# Mutating a nanobody against an archaeal tetratricopeptide repeat protein

The target was a tetratricopeptide repeat protein from Archaea: MLHKDMQKHEIEDALADKGDFVKIERLTSFLKEELPIDIKKFVYLKLAELYEKTGMLVDSAKMYDNAALISIAFSEKIKHYVKETELHIKAGHFDMAEESMKKAMGNANVVEKNEIYITIKDFYKRQAEAYERDIRRGHAARIYEKVLEMNISDLERLEIRKKLLVLYEKLGRFKEYKLLKGLDNGNP

The starting nanobody, numbered sequentially rather than by an antibody scheme, was: QVQLVESGGGSVQAGGSLRLSCAASGQTYSIVAFGWFRQAPGKEREGVAALVELNGRTYYADSVKGRFTVSLDNAKNTVYLQMNSLKPEDTALYYCAASTFFSSSYLNPSKYDYWGQGTQVTVSA

All structures and changes in binding here came from a computer model's assessment of each variant's interface, and none was measured.

## T28L, Y29F and Y106L

We began with T28L, Y29F and Y106L, which came out far behind in the prediction, so the starting design remained our reference. In that design, Tyr29 of the binder's CDR1 rested against target Leu45, and its backbone hydrogen-bonded to Lys79. Binder Thr28 and Tyr106 only grazed Lys79 and Glu115, respectively. Each mutation removed a hydroxyl, but the model could not place the variant reliably, and no single culprit emerged.

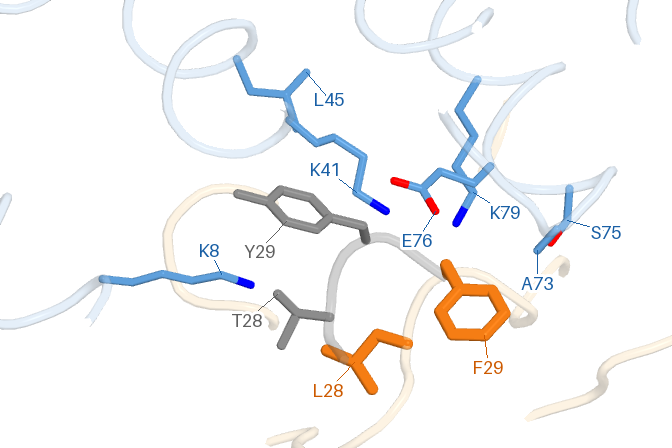
Y29F and T28L near target Leu45, Glu76 and Lys79, with old side chains in gray, new ones in orange and target residues in blue. The close-ups each come from a single predicted structure, whose polar contacts are dashed; the discussion ignores those that don't recur across predictions.

## V52R, N55F and F102Y

The calculation strongly disfavored V52R, N55F and F102Y. In CDR2, Asn55 had hydrogen-bonded to target Glu115 and Thr119, which a phenylalanine side chain cannot do. In CDR3, Phe102 had nestled against target Ser75, Ile78, Glu112 and Glu115, while binder Val52 merely brushed Glu115. All three replacements were bulkier, so crowding may have contributed, though the resulting pose was too uncertain to check.

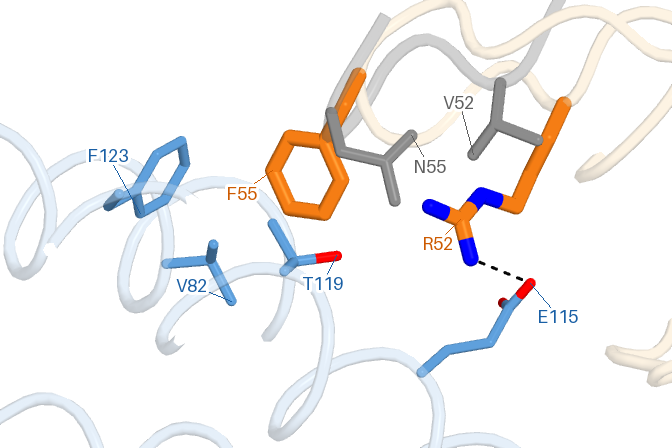
N55F and V52R with target Val82, Glu115, Thr119 and Phe123.

## L54E

On its own, L54E was expected to reduce affinity sharply. Leu54 in CDR2 had lain against target Lys79, Val82 and Thr119. You might think a glutamate would welcome a nearby lysine, yet no convincing complex formed in the model. Presumably, putting a charge against those largely nonpolar surfaces cost more than any attraction could repay.

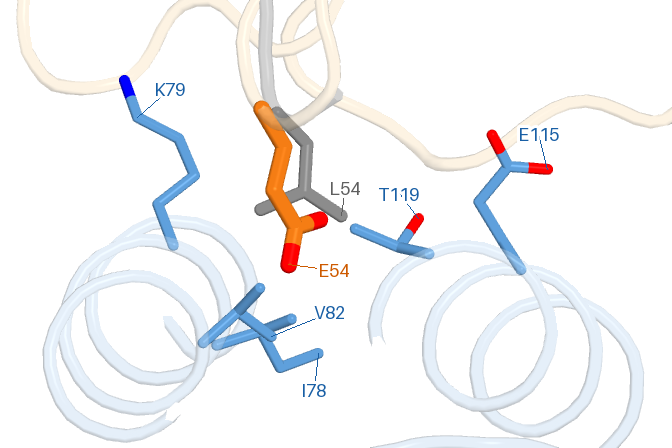
L54E laid onto the reference pose, beside target Lys79, Val82 and Thr119.

## Y29F, S30G and N55M

Y29F, S30G and N55M together fell far behind in the prediction. The reference used Tyr29 against target Leu45, Ser30 in passing contact with Ser75 and Lys79, and Asn55 for hydrogen bonds to Glu115 and Thr119. Methionine lacks that amide, and glycine may have loosened CDR1. With the docking unresolved, both remained guesses.

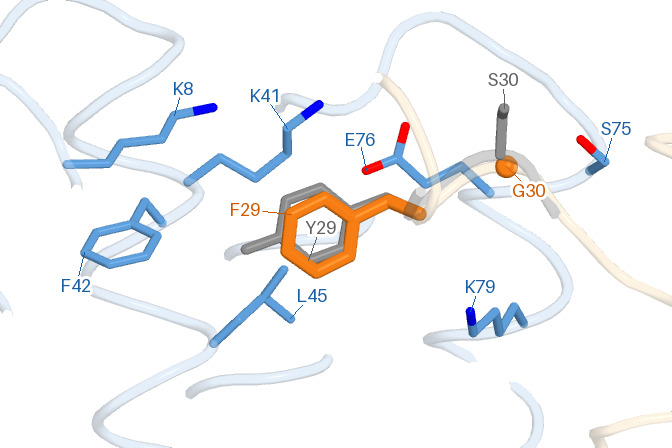
Y29F and S30G near target Leu45, Ser75, Glu76 and Lys79.

## E53M, T100I and S104P

The variant carrying E53M, T100I and S104P was disfavored by the calculation. Methionine removed the charge behind binder Glu53's salt bridge to target Lys79. In CDR3, Thr100 had hydrogen-bonded to Ser75 through its backbone, which isoleucine could in principle still do, and proline restricted the loop where Ser104 had skimmed Val111. No dependable pose emerged to separate these effects.

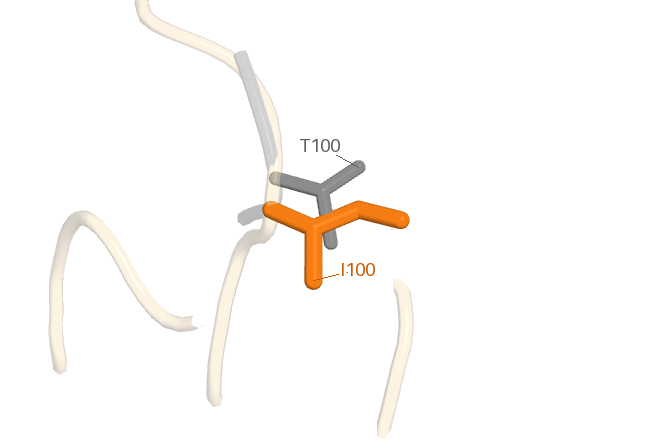
T100I, with no target residue close enough to be drawn.

## S30Q

A single mutation in CDR1, S30Q, came out behind in the prediction. Ser30 had made only glancing contact with target Ser75 and Lys79, yet with glutamine the model no longer settled on a binding mode. Such light contacts did not explain the loss, although a longer side chain may have fitted the loop poorly.

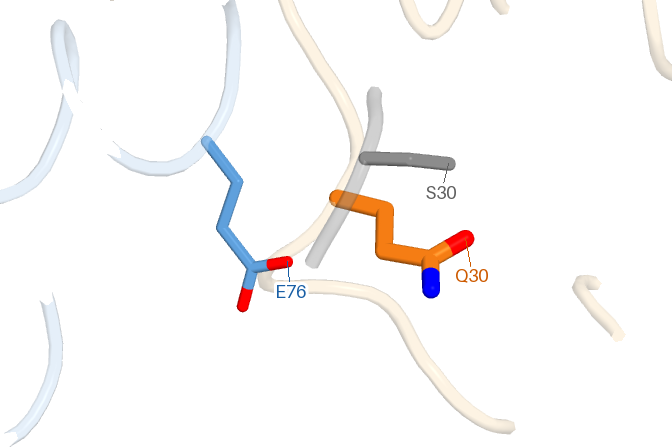
S30Q beside target Glu76.

## S30D

At the same position, S30D was also expected to reduce affinity, and again the placement was uncertain. Aspartate brought a negative charge near target Glu76, so repulsion was conceivable. But neutral glutamine had lost ground too, which suggested a broader preference for the small serine beside target Ser75 and Lys79.

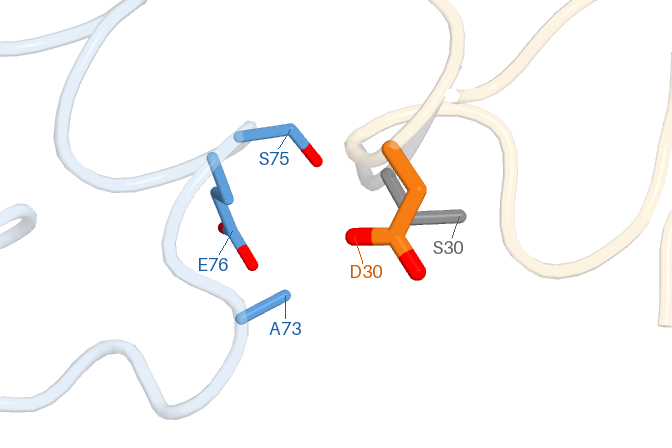
S30D with target Ala73, Ser75 and Glu76.

## E53I

E53I alone was heavily disfavored by the calculation. It replaced the CDR2 carboxylate that paired with target Lys79 by a branched hydrocarbon, and the complex became poorly defined. The simplest inference was that the salt bridge mattered, which also fitted the earlier variant containing E53M.

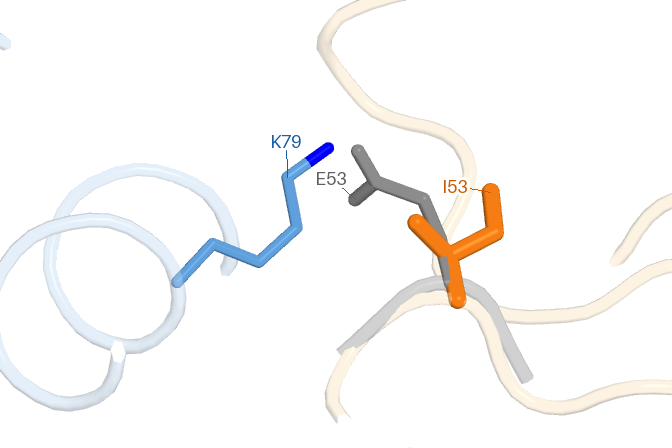
E53I next to target Lys79.

## Y29W, V52E and L54Y

With Y29W, V52E and L54Y, the design came out behind in the prediction. Larger aromatics replaced Tyr29, which had met target Leu45, and Leu54, which had met Lys79, Val82 and Thr119. Meanwhile, binder position 52 became acidic close to target Glu115. Either bulk or repulsion could have hurt, but the model gave no trustworthy arrangement to inspect.

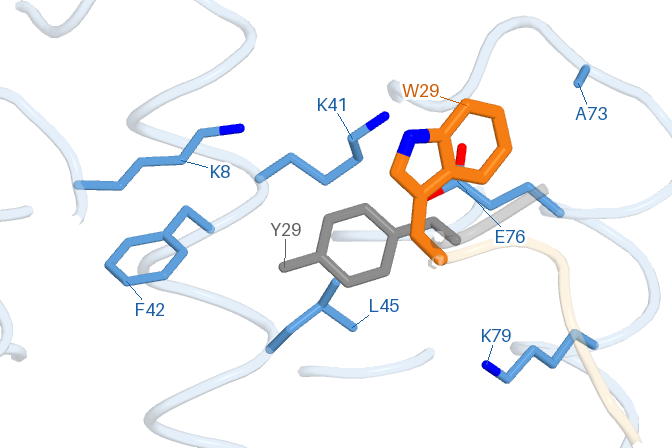
Y29W among target Phe42, Leu45, Glu76 and Lys79.

## S30Q, F102R and Y106R

A large drop in affinity was predicted for S30Q, F102R and Y106R. Target Glu112 and Glu115 might look inviting for arginine, but Phe102 had also covered Ile78, and a charged group is a poor substitute for a ring there. Tyr106 had scarcely reached Glu115, and S30Q had already been disfavored alone. The binder's position was left in doubt, as was each mutation's share.

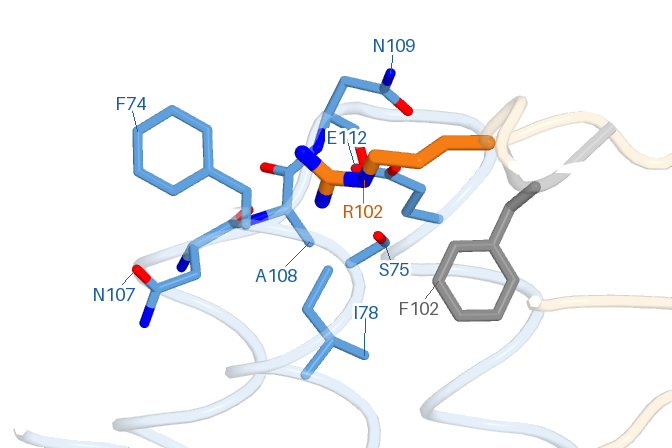
F102R laid onto the reference pose, near target Ser75, Ile78 and Glu112.

## L54F, N55P and F102L

L54F, N55P and F102L ended up far behind in the prediction, without a credible docked structure. Positions 54 and 102 stayed hydrophobic but changed shape where they had met target Val82 and Ile78, respectively. Proline removed Asn55's means of hydrogen bonding to Glu115 and Thr119, and may have bent CDR2. Our reference was still the starting design.

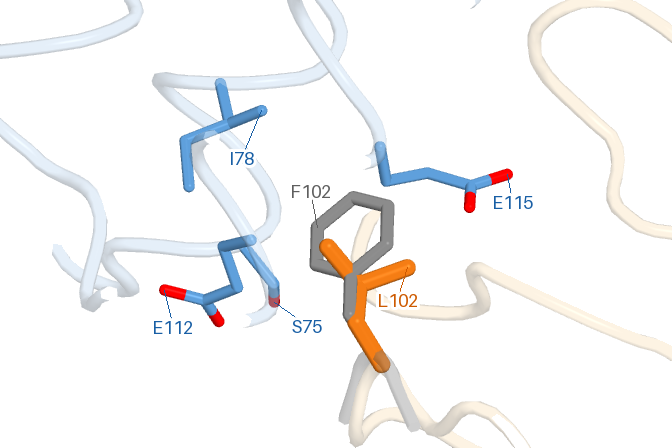
F102L laid onto the reference pose, with target Ser75, Ile78, Glu112 and Glu115.

## V52N, S99I and T100F

The calculation strongly favored V52N, S99I and T100F, and all three were carried into a new reference. The mutated residues themselves touched little. Asn52 brushed target Thr119 where valine had brushed Glu115, and position 99 made no lasting contact before or after. Phe100 only grazed Ser75, giving up threonine's backbone hydrogen bond.

What changed was the pose. Binder Tyr29 now leaned on target Glu49 and hydrogen-bonded to it, Leu54 traded Val82 for Lys83, and Asn55 lost its hydrogen bonds to Glu115 and Thr119. The benefit probably came indirectly, from reseating the loops, and could not be credited to any one mutation.

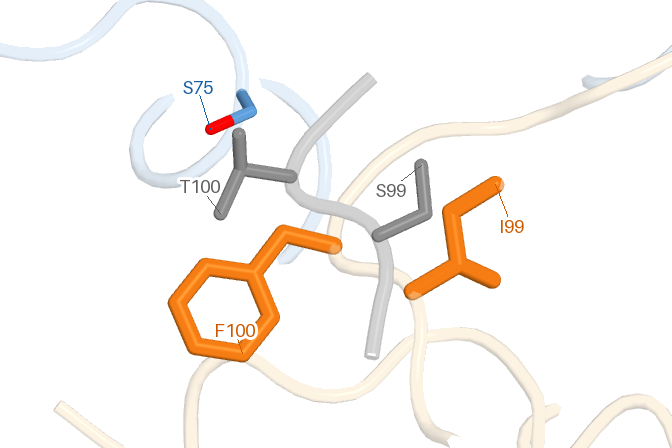
T100F and S99I with target Ser75.

## F101A

F101A was expected to enhance affinity, and it joined the reference. In CDR3, both the old phenylalanine and the new alanine made only faint contact with target Ser75 and Glu112. Elsewhere, binder Val32 came to rest against Lys79. Removing a ring that did little at the interface may have let the neighboring CDR1 settle closer.

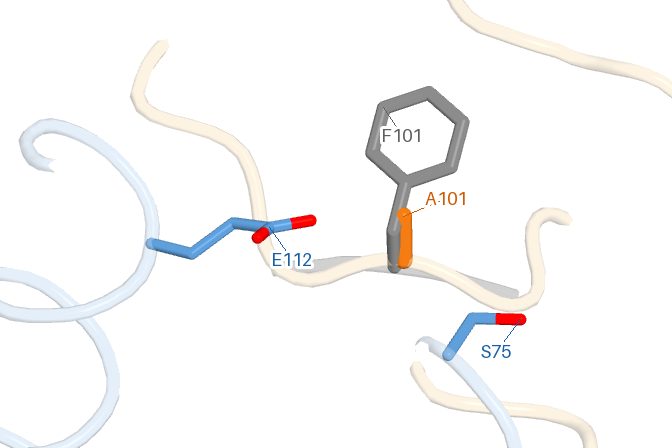
F101A beside target Ser75 and Glu112.

## S30F, V32Y and N55Q

Against this updated reference, S30F, V32Y and N55Q came out far behind in the prediction. Ser30 had lain at the edge of target Glu76 and Lys79, and Val32 against Lys79, so two new rings could have crowded CDR1. Asn55 by now sat against Thr119 and Asp122, hydrogen-bonding to Asp122 and, through its backbone, to Arg126. Glutamine kept the amide but lengthened its reach. The modelled complex was too uncertain to assign blame.

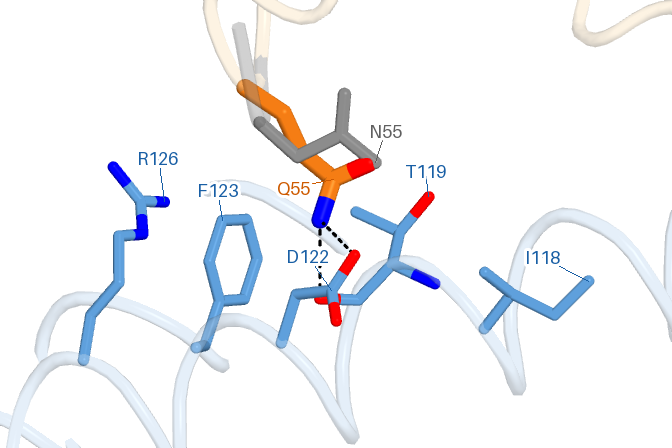
N55Q with target Thr119, Asp122 and Arg126.

## Y29E, G56K and S104N

The combination of Y29E, G56K and S104N was disfavored by the calculation. Glu29 kept the contact with target Leu45 and the backbone bond to Lys79, but lost tyrosine's contacts with Phe42 and Glu49, including the hydrogen bond. Binder Lys56 pressed more fully against Arg126, as did Asn104 against Val111 and Glu115, while Asn55 switched its hydrogen bond from Asp122 to Thr119. The added contact evidently did not compensate, perhaps because Glu29 and Lys56 each sat near a like charge.

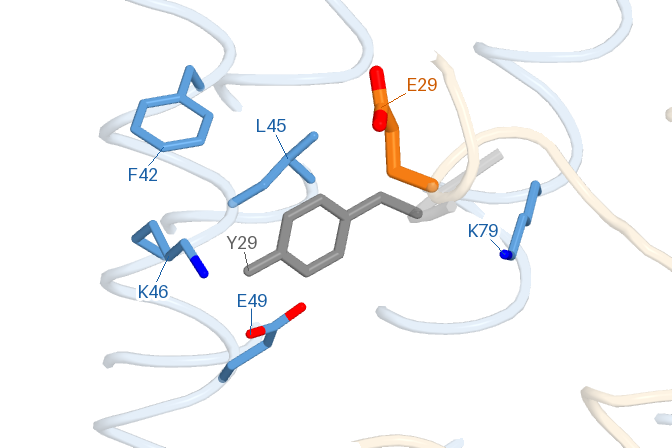
Y29E among target Phe42, Leu45, Lys46, Glu49 and Lys79.

## T28I, L54A and F100Y

T28I, L54A and F100Y were expected to reduce affinity substantially. Leu54 had rested along target Lys79 and Lys83, whereas alanine only skimmed Thr119, Phe123 and Arg126. Ile28 lost threonine's light touch on Lys79, and Tyr100 grazed Ser75 just as phenylalanine had. Binder Tyr29 also lost its hydrogen bond to Glu49, and Asn55 its close fit against Asp122. Shortening Leu54 was a plausible cause, though it was not tested alone.

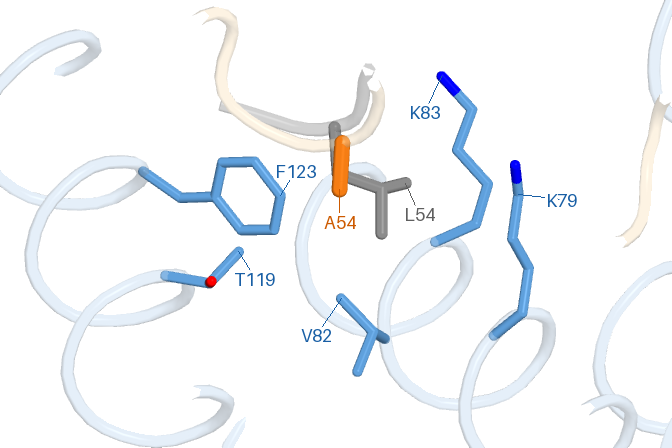
L54A with target Lys79, Val82, Lys83, Thr119 and Phe123.

## Y29F, I31V and V32S

The calculation strongly disfavored Y29F, I31V and V32S. Both Phe29 and Val31 retained their backbone bonds to target Lys79. However, Phe29 lay against Leu45 and Glu76, having left Phe42 and Glu49, and Ser32 lost valine's contact with Lys79.

The pose shifted as well. Binder Ser30 gained a backbone hydrogen bond to Ser75, Asn52 bonded to Glu115, and Leu54 returned from Lys83 to Val82. Hydrogen bonds from binder Gln27 to Glu76 and from Asn55 to Asp122 disappeared. Tyrosine's hydroxyl and valine's nonpolar surface may both have helped hold the preferred pose.

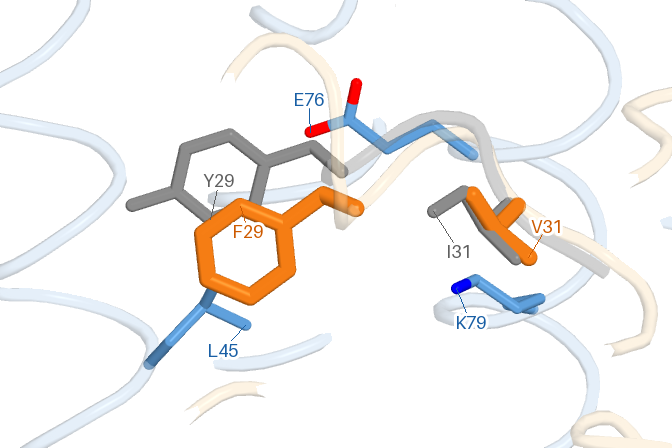
Y29F and I31V near target Leu45, Glu76 and Lys79, with the old binder laid onto the new pose.

## What the predictions favored

The best design carried V52N, S99I, T100F and F101A. It came out far ahead of the start in the prediction, with a confidently modelled interface.

Its sequence was: QVQLVESGGGSVQAGGSLRLSCAASGQTYSIVAFGWFRQAPGKEREGVAALNELNGRTYYADSVKGRFTVSLDNAKNTVYLQMNSLKPEDTALYYCAAIFAFSSSYLNPSKYDYWGQGTQVTVSA

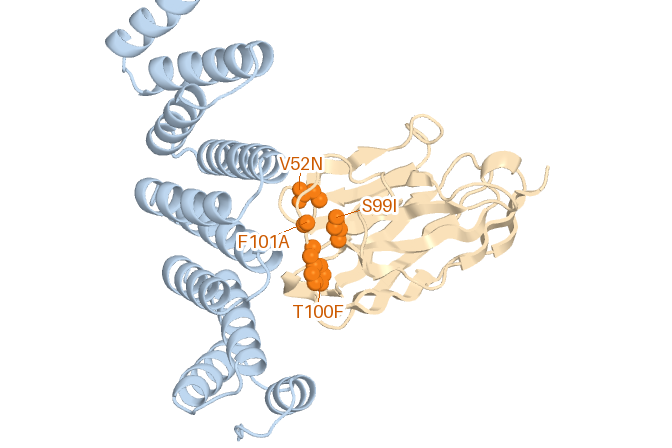
The whole final complex, with the target in pale blue, the binder in pale orange and the side chains that differ from the start as orange spheres.

So what did this helical surface want? Above all, the predictions favored surrounding target Lys79. The binder offered it backbone hydrogen bonds from Tyr29 and Ile31, nonpolar contact from Val32 and Leu54, and a salt bridge from Glu53. Single mutations supported an acid at 53 and a hydrophobic residue at 54, where leucine also reached Lys83.

On one side, the favored design had a tyrosine at 29, its ring against target Phe42 and Leu45 and its hydroxyl available to Glu49, while binder Gln27 hydrogen-bonded to Glu76. On the other, it had a short amide at 55 and an arginine at 57, both engaging target Asp122. Binder Phe102 spread an aromatic ring across Ile78, Val82, Ile116 and their neighbors. Positions 29, 55 and 102 were changed only in combinations, so those preferences were less certain, and 27 and 57 were never varied.

The calculations argued against removing the charge at binder position 53, adding one at 54, or replacing Ser30 with glutamine or aspartate. Combinations that placed like charges together or enlarged well-seated side chains also fared poorly. What they favored was keeping these anchors and adjusting lightly engaged positions nearby, with Asn52, Ile99 and Phe100 taken as a set and a small alanine at 101.